# Reading a Positively Charged Surface: An Antibody Interface, Edit by Edit

The surface this antibody covers is a band of strands studded with positive charge, edged by small loop residues and a nonpolar patch where a helix begins. It belongs to a polyhydroxyalkanoic acid system protein from Ferrimonas; the sequence shown may be only one domain of it.

Target sequence: MTSIHIQRNHQMGHQGIRDLSERVASELAHRYQIRWRWQGNELRFKRAGASGLLLPETELITVQMKLGLVLMPMAKVIEIEIESQLDALLARQQV

The binder is an antibody Fv, a heavy-chain and a light-chain variable domain, each numbered straight through from its own first residue.

Starting design: VH: QVQLVQSGAEVKKPGASVKVSCKASGYDFDLDPLHWVRQAPGQRLEWMGWIIAYDGETRYSQKFQDRVTITRDTSTTTAYMELSSLRSEDTAVYYCALWEDDDDINTPAIWGQGTMVTVSS VL: DIVMTQSPDSLAVSLGERATINCKSSQSLLLEPSGLNALAWYQQKPGQPPNLLIYWASIRLSGVPDRFSGSGSGTDFTLTISSLQAEDVAVYYCHQYNKEPRTFGGGTKVEIK

In silico complex, binder last:
Amino acid sequence: MTSIHIQRNHQMGHQGIRDLSERVASELAHRYQIRWRWQGNELRFKRAGASGLLLPETELITVQMKLGLVLMPMAKVIEIEIESQLDALLARQQV
Amino acid sequence: QVQLVQSGAEVKKPGASVKVSCKASGYDFDLDPLHWVRQAPGQRLEWMGWIIAYDGETRYSQKFQDRVTITRDTSTTTAYMELSSLRSEDTAVYYCALWEDDDDINTPAIWGQGTMVTVSS
Amino acid sequence: DIVMTQSPDSLAVSLGERATINCKSSQSLLLEPSGLNALAWYQQKPGQPPNLLIYWASIRLSGVPDRFSGSGSGTDFTLTISSLQAEDVAVYYCHQYNKEPRTFGGGTKVEIK
């Protein structure tokens, strides 16, 4: 029902951004009980009431999410949290 | 179009085991739980457990925990439910069931045709 | 475990008349902050698997006729068939998915009077 779309530029290279994608997914799994897996170059993730993907690209990373009725009231909080985690991890990789 | 096709009816003696298969087609259920539910003749539906096909994680009802094993084969998109130490009260139709891939629906909407298991002396 | 209690056990209704089925849970099915109730209604005909009619207490699954409606909150829920048709003869089950183990009501058999 509600869609979240986040994009960020990066200079980590393909393997670096795939590794970051796994760390983002692992943090989300730990905090929000999300399951995830790779399907080709897409990291797909799901839980009750939410699904989405991380798409790592050479200079871009995209997060897309679809929230169902249970999680729609939390959509803004969830978006901010994902942006914060992604930004924190991207900043650490630049060091 | 999503379909769940189950194995055929079985007749078993008390103390034996039964393994029912559930083949999925037209649906990626690798991250969604696949549920097993049974129904004795004239009785209510009874939840037995679920499996996540991707990682094989299972959750069992405490009632069946000692006797049920749910597994899957991802290469054939098939789940299995094995119930051991069968008793006459295990005579029931056994169903596999999935949510649709829709974040608004958190209850099974897609059901297999059912597998009759008869336990008799 | 959350116990689901349906009433009546059976119900005979004339064609075109209203059928009302009640379901009570031993614990609240309300989820905060969404305000949704984790309650579904299934229809089952002899020799067939259950068919989902209603989820989140009141949302009809796509393709379910408008004569089916669900209502209620907390512990008390109702399935209403506003104008009974011949094809509605079945057993109806409420189902809670608020907590594991997921549990079902005992069923209500609906027949034509």

Every structure here is modelled, and every effect on binding is a computed judgement of the interface, not a laboratory result.

In the starting model, heavy-chain loops H1 and H2 lie over target R35, R37 and K46. There D30, D32 and E57 form salt bridges, while L31 and I52 add nonpolar contact. Heavy-chain loop H3 bridges to K46 through D101 and reaches target A50, S51 and L69 through D103 and D104. The light chain covers target L69 and V70 with S34, L36 and W56.

1. What happens when light-chain I59, beside loop L2, is edited to proline (I59P)? The edit comes out behind the starting design in the prediction, so the start remains the best design so far. I59 only grazes target L69, and the model cannot place P59 with confidence. Proline is rigid and smaller than isoleucine, which may cost what little nonpolar contact exists at this edge.

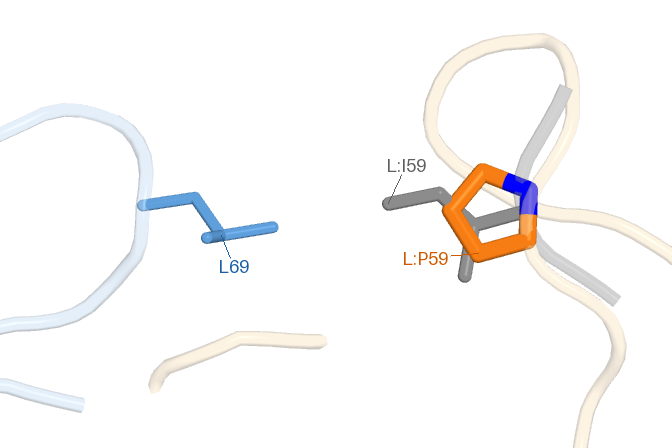
Light-chain I59P near target L69, with the old side chain in gray, the new one in orange and the target's residues in blue. The close-ups each come from a single predicted structure, whose polar contacts are dashed; the description keeps to bonds found in a majority of the models.

2. Heavy-chain W99 sits in loop H3 against target A48. How does W99I compare? It comes out level with the best design so far in the prediction, and is not carried forward. The tryptophan's contact with A48 disappears and I99 finds no lasting partner. Since losing the contact changes so little, W99 probably contributes little here.

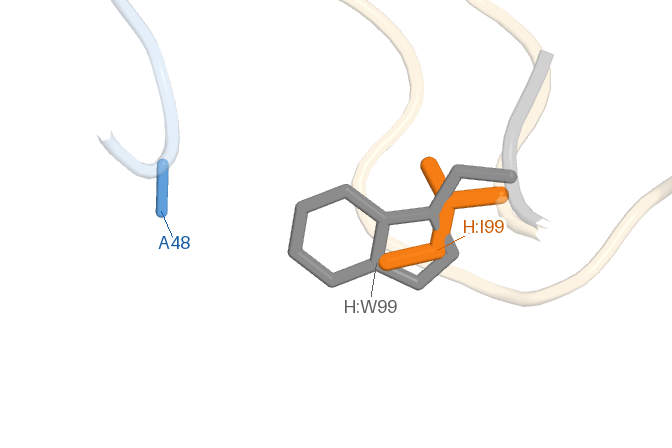
Heavy-chain W99I near target A48.

3. Two edits arrive together: D103E in heavy-chain loop H3 and S34N in light-chain loop L1. Where does the pair land? Level again in the prediction, so the best design so far stands. E103 keeps the hydrogen bond to target S51 and touches more neighbors, including G49 and K66. N34 exchanges contact with V70's side for a hydrogen bond to that residue's backbone. Both replacements preserve polar character, which may be why the balance holds, though the pair hides any opposing effects.

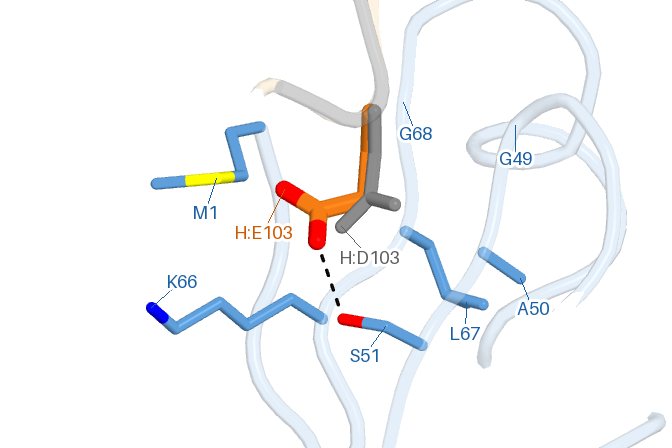
Heavy-chain D103E near target G49, A50, S51 and K66.

4. Heavy-chain L31, in loop H1, lies across target R35, R37, F45 and K46. What does trimming it to valine (L31V) do? The edit falls far behind in the prediction and is dropped. The model no longer gives this side chain a dependable position. Valine is nonpolar too, but shorter, so the likely problem is lost reach across a broad contact.

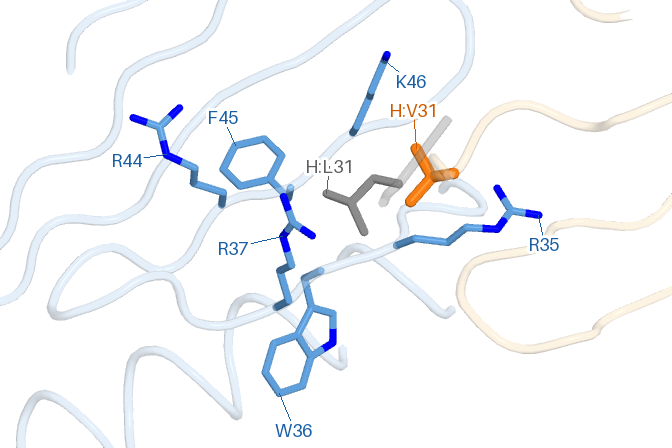
Heavy-chain L31V near target R35, R37, F45 and K46.

5. Next come D32F in heavy-chain loop H1 and S34Y in light-chain loop L1. How does this pair fare? It comes out far behind in the prediction, leaving the best design so far unchanged. D32 had a salt bridge with target K46, and S34 rested on V70; neither new aromatic side chain is placed reliably. Phenylalanine cannot replace the aspartate's charge, a plausible part of the loss, but the two edits cannot be separated.

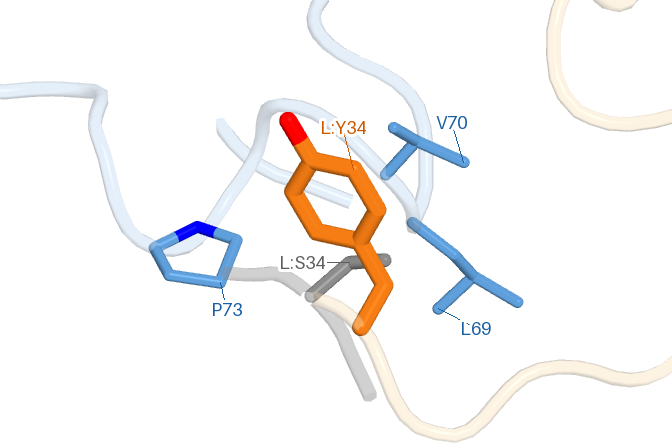
Light-chain S34Y near target L69, V70 and P73.

6. Consider Y54V in heavy-chain loop H2 together with P101Q in light-chain loop L3. Does the pair change the ranking? Yes: it comes out ahead in the prediction, and both edits are carried forward. Y54 had leaned on target R37, whereas V54 rests on R35. Position 101 has no lasting target contact before or after, and heavy-chain L31 gives up its contact with F45. The smaller side chain may simply fit better at 54, but this step alone cannot prove it.

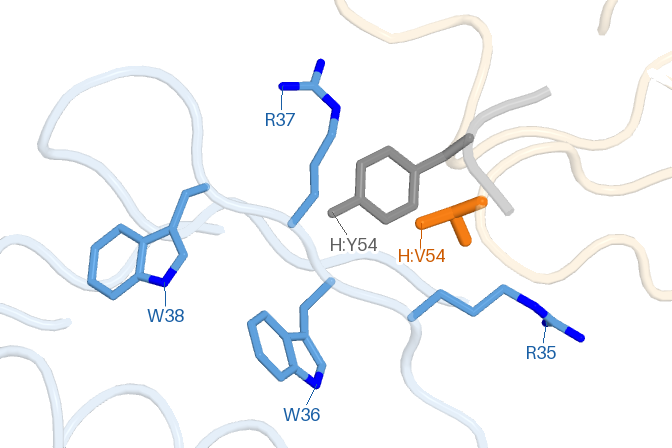
Heavy-chain Y54V near target R35 and R37.

7. What if heavy-chain D28 in loop H1 becomes serine and light-chain S34 in loop L1 becomes aspartate (D28S/S34D)? The result is far behind the best design so far in the prediction, and neither edit is kept. The listed contacts do not explain so large a drop: S28 gains a hydrogen bond to target R37, which D28 only brushed, and D34 still touches V70. One possible cost is a charge placed beside nonpolar V70, though the step does not isolate it.

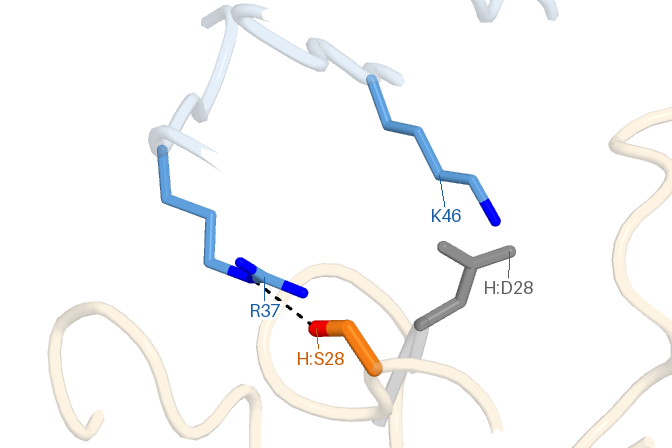
Heavy-chain D28S near target R37 and K46.

8. Suppose heavy-chain V54 returns to tyrosine while D104, in loop H3, becomes phenylalanine (V54Y/D104F). What follows? The pair drops far behind in the prediction and is discarded. V54's contact with target R35 goes, as does D104's hydrogen bond to the backbone of L69, and neither new side chain has a trustworthy placement. Phenylalanine's side chain cannot form that hydrogen bond, which may contribute.

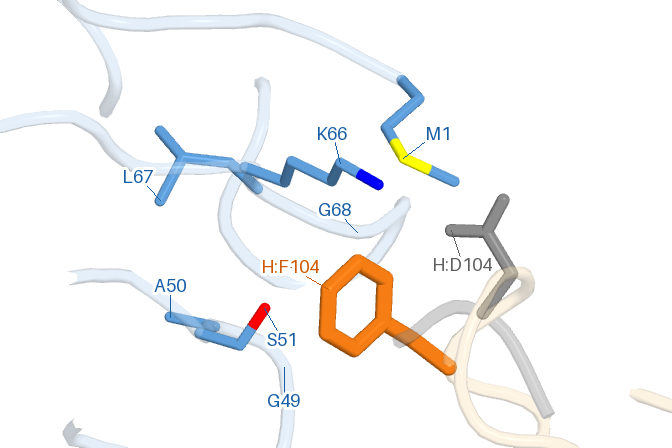
Heavy-chain D104F near target G49, A50, S51 and K66.

9. And V54Y by itself, in heavy-chain loop H2? Alone, it still comes out behind in the prediction, so valine stays. Y54 moves back from target R35 to R37, the contact it made in the starting design. This isolates the position: valine is favored over tyrosine here, perhaps because the bulkier ring fits less comfortably.

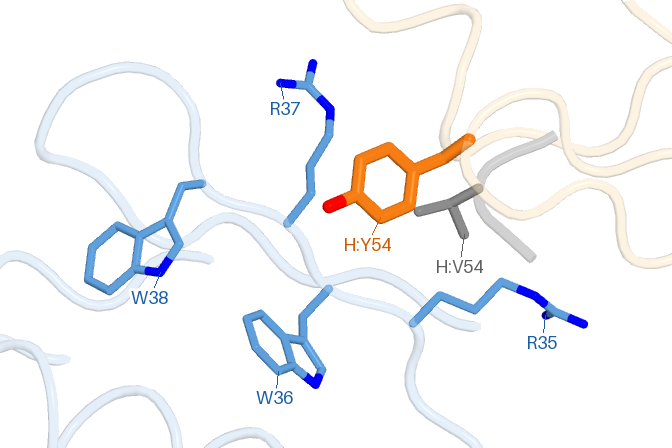
Heavy-chain V54Y near target R35 and R37.

10. Heavy-chain W99 now has no lasting target contact. What does W99K do? It comes out ahead in the prediction and joins the best design so far. The contacts offer no direct reason, since K99 sits near target K46 and like charges should repel. Heavy-chain L31 does regain contact with F45, but whether that accounts for the gain is unclear.

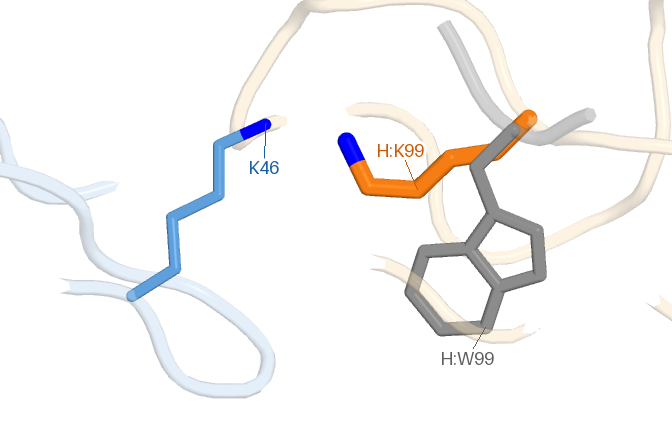
Heavy-chain W99K near target K46.

11. How does the design respond to L31R in heavy-chain loop H1 with N106D in loop H3? It comes out far behind in the prediction, and both edits are left out. L31 had spanned target R35, W36, R44, F45 and K46; R31 keeps only R35 and K46 and sits near R37. Placing positive charge among positive charges is a likely penalty. N106 only skimmed G49, and D106 has no steady contact, so its share is uncertain.

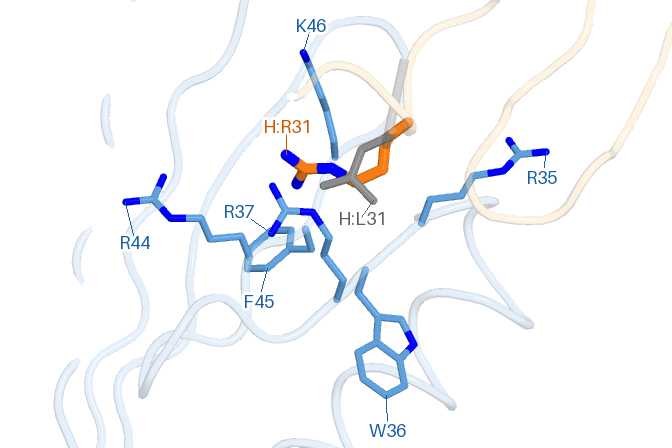
Heavy-chain L31R near target R35, R37, F45 and K46.

12. What becomes of the interface when I52D in heavy-chain loop H2 is paired with D103I in loop H3? It comes out far behind in the prediction, and the best design so far holds. I52 had rested on target R35, while D103 touched G49 and A50 and hydrogen-bonded to S51's side chain and backbone. Neither replacement is confidently placed. Isoleucine's side chain cannot supply those hydrogen bonds, one plausible cause among two edits.

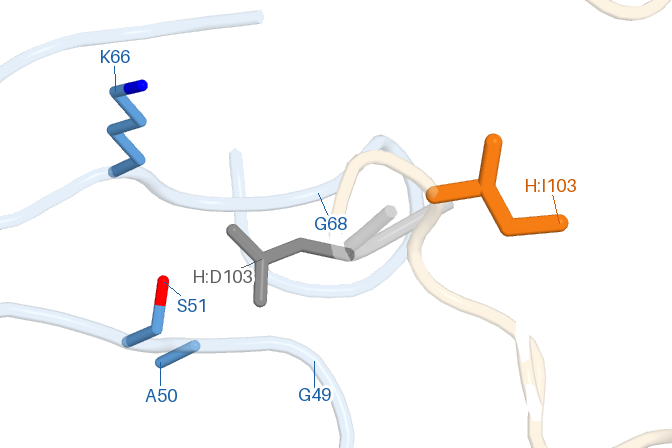
Heavy-chain D103I near target G49, A50 and S51.

13. Would a slightly larger nonpolar side chain suit position 54? V54I, in heavy-chain loop H2, is tried with N106G in loop H3. The pair comes out behind in the prediction and is not adopted. I54 touches both target R35 and R37, and heavy-chain D55 gains contact with R35, yet L31 loses R44 and G106 loses the faint touch on G49. The added bulk at 54 may disturb its surroundings, but glycine could equally be responsible.

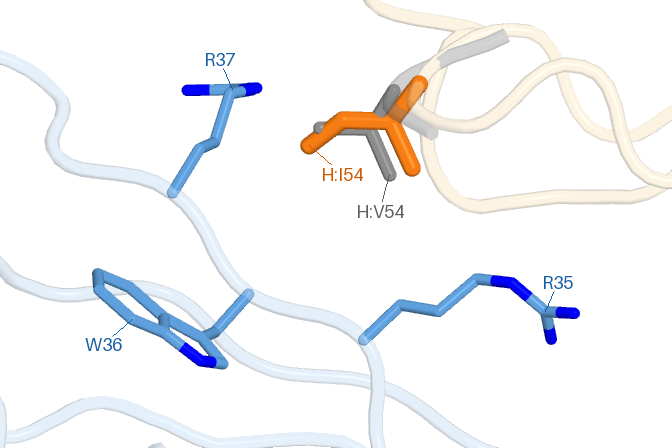
Heavy-chain V54I near target R35, W36 and R37.

14. Two acids in heavy-chain loop H3 become aromatic: D101Y/D103F. What is the effect? The pair comes out far behind in the prediction, so both aspartates remain. Y101 loses the salt bridge to target K46 and merely skims it and R44. F103 touches many more residues, from M1 to G68, but gives up the hydrogen bonds to S51. Extra contact apparently does not repay the lost charge and polarity.

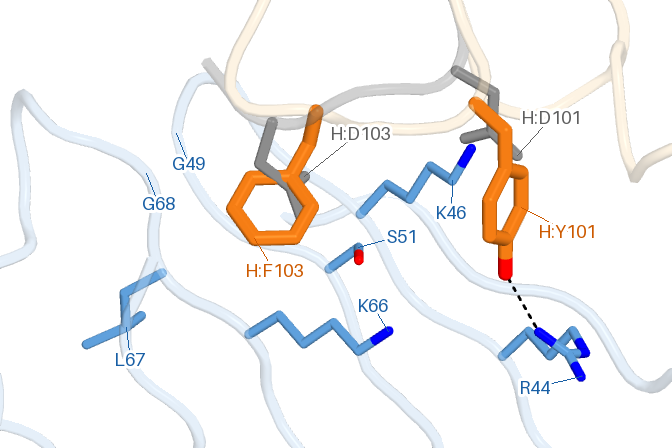
Heavy-chain D101Y and D103F near target K46, G49, S51 and K66.

15. Now N106L in heavy-chain loop H3 is joined by S34T in light-chain loop L1. How do they do? They come out ahead in the prediction, and both are carried forward. L106 lightly touches target G49 and V70, where N106 reached only G49; T34 stays on V70, as S34 did. A nonpolar side chain near V70 is a reasonable match, though the gain belongs to the pair.

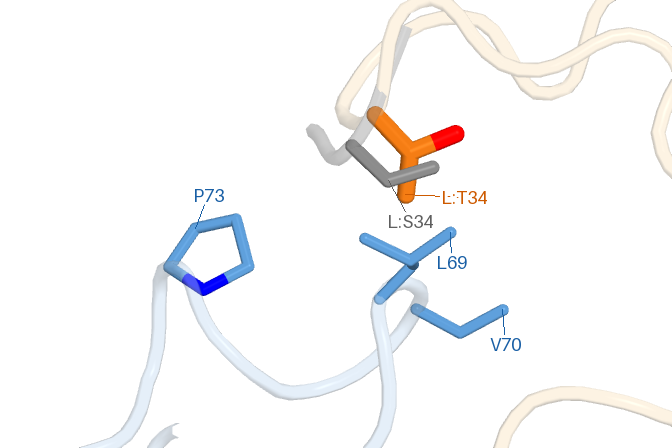
Light-chain S34T near target L69, V70 and P73.

16. If L31R returns in heavy-chain loop H1, this time with L36F in light-chain loop L1, does the new partner alter the picture? No: the pair comes out far behind in the prediction and is rejected. R31 touches target R35, W36 and K46 but crowds its charge against R37 and K46. F36 keeps L36's contacts with L69 and V70. Repulsion at 31 again looks the likelier problem, without clearing F36.

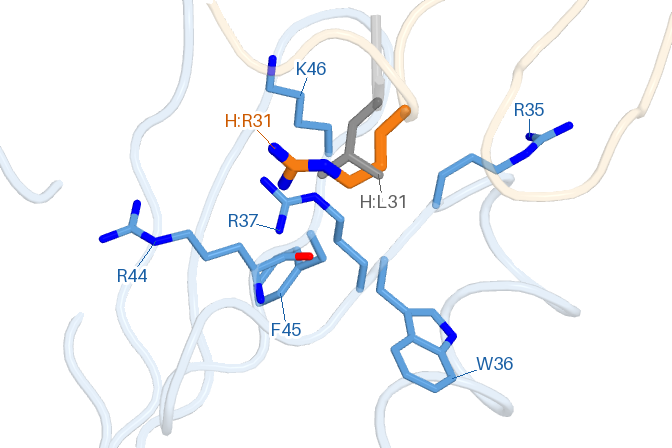
Heavy-chain L31R near target R35, R37, F45 and K46.

17. Finally, E57D in heavy-chain loop H2 is combined with T34S in light-chain loop L1. Where does this leave the design? Ahead in the prediction, with both edits carried forward. D57 preserves the salt bridge to target R35, and S34 still rests on V70. Heavy-chain L106 now packs against G49 and light-chain P33 against P73, while heavy-chain R59 comes near R35 with like charge. The new nonpolar contacts may help, but neither edit can be credited alone.

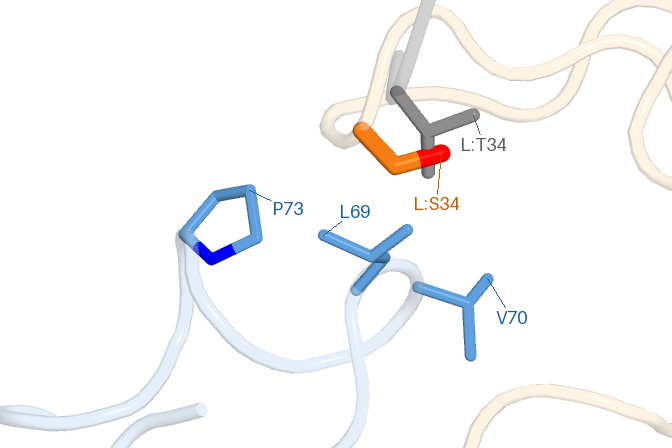
Light-chain T34S near target L69, V70 and P73.

This last design is the best overall, far ahead of the start in the prediction. It differs by heavy-chain Y54V, E57D, W99K and N106L and light-chain P101Q; light-chain position 34 is serine again.

Final design: VH: QVQLVQSGAEVKKPGASVKVSCKASGYDFDLDPLHWVRQAPGQRLEWMGWIIAVDGDTRYSQKFQDRVTITRDTSTTTAYMELSSLRSEDTAVYYCALKEDDDDILTPAIWGQGTMVTVSS VL: DIVMTQSPDSLAVSLGERATINCKSSQSLLLEPSGLNALAWYQQKPGQPPNLLIYWASIRLSGVPDRFSGSGSGTDFTLTISSLQAEDVAVYYCHQYNKEQRTFGGGTKVEIK

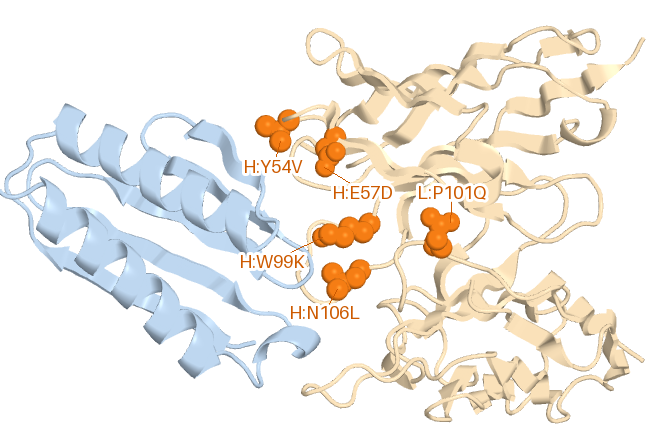
The whole final complex, with the target in pale blue, the binder in pale orange and the side chains that differ from the start as orange spheres.

What does this target want from a binder? Above all, the predictions favor negative charge facing its positive strands. In the final model, heavy-chain D28 and D30 pair with target R37, D55 and D57 with R35, and D32 and D101 with K46. Replacing D28, D32 or D101 accompanies large predicted losses, though always alongside another edit.

Between those acids, heavy-chain L31 needs to stay leucine: valine alone falls far behind, and arginine does so with two different partners. Position 54 favors compact valine over tyrosine, while isoleucine remains uncertain. I52 looks best left nonpolar, on the evidence of one paired edit.

At target S51, heavy-chain D103 should remain acidic and able to hydrogen-bond. Glutamate is tolerated in a pair, whereas isoleucine and phenylalanine appear only in pairs that fall far behind. D104 seems worth keeping for its bond to the backbone of L69.

Around V70, light-chain position 34 accepts small serine or threonine; pairs bringing tyrosine or aspartate there do badly. L36 and W56 supply nonpolar cover, and heavy-chain L106 appears helpful near G49. Lysine at heavy-chain 99 is favored, for reasons the contacts leave open.

The things to avoid are added positive charge at heavy-chain 31, aromatic bulk in place of the H3 acids, and the assumption that more contact means better predicted binding.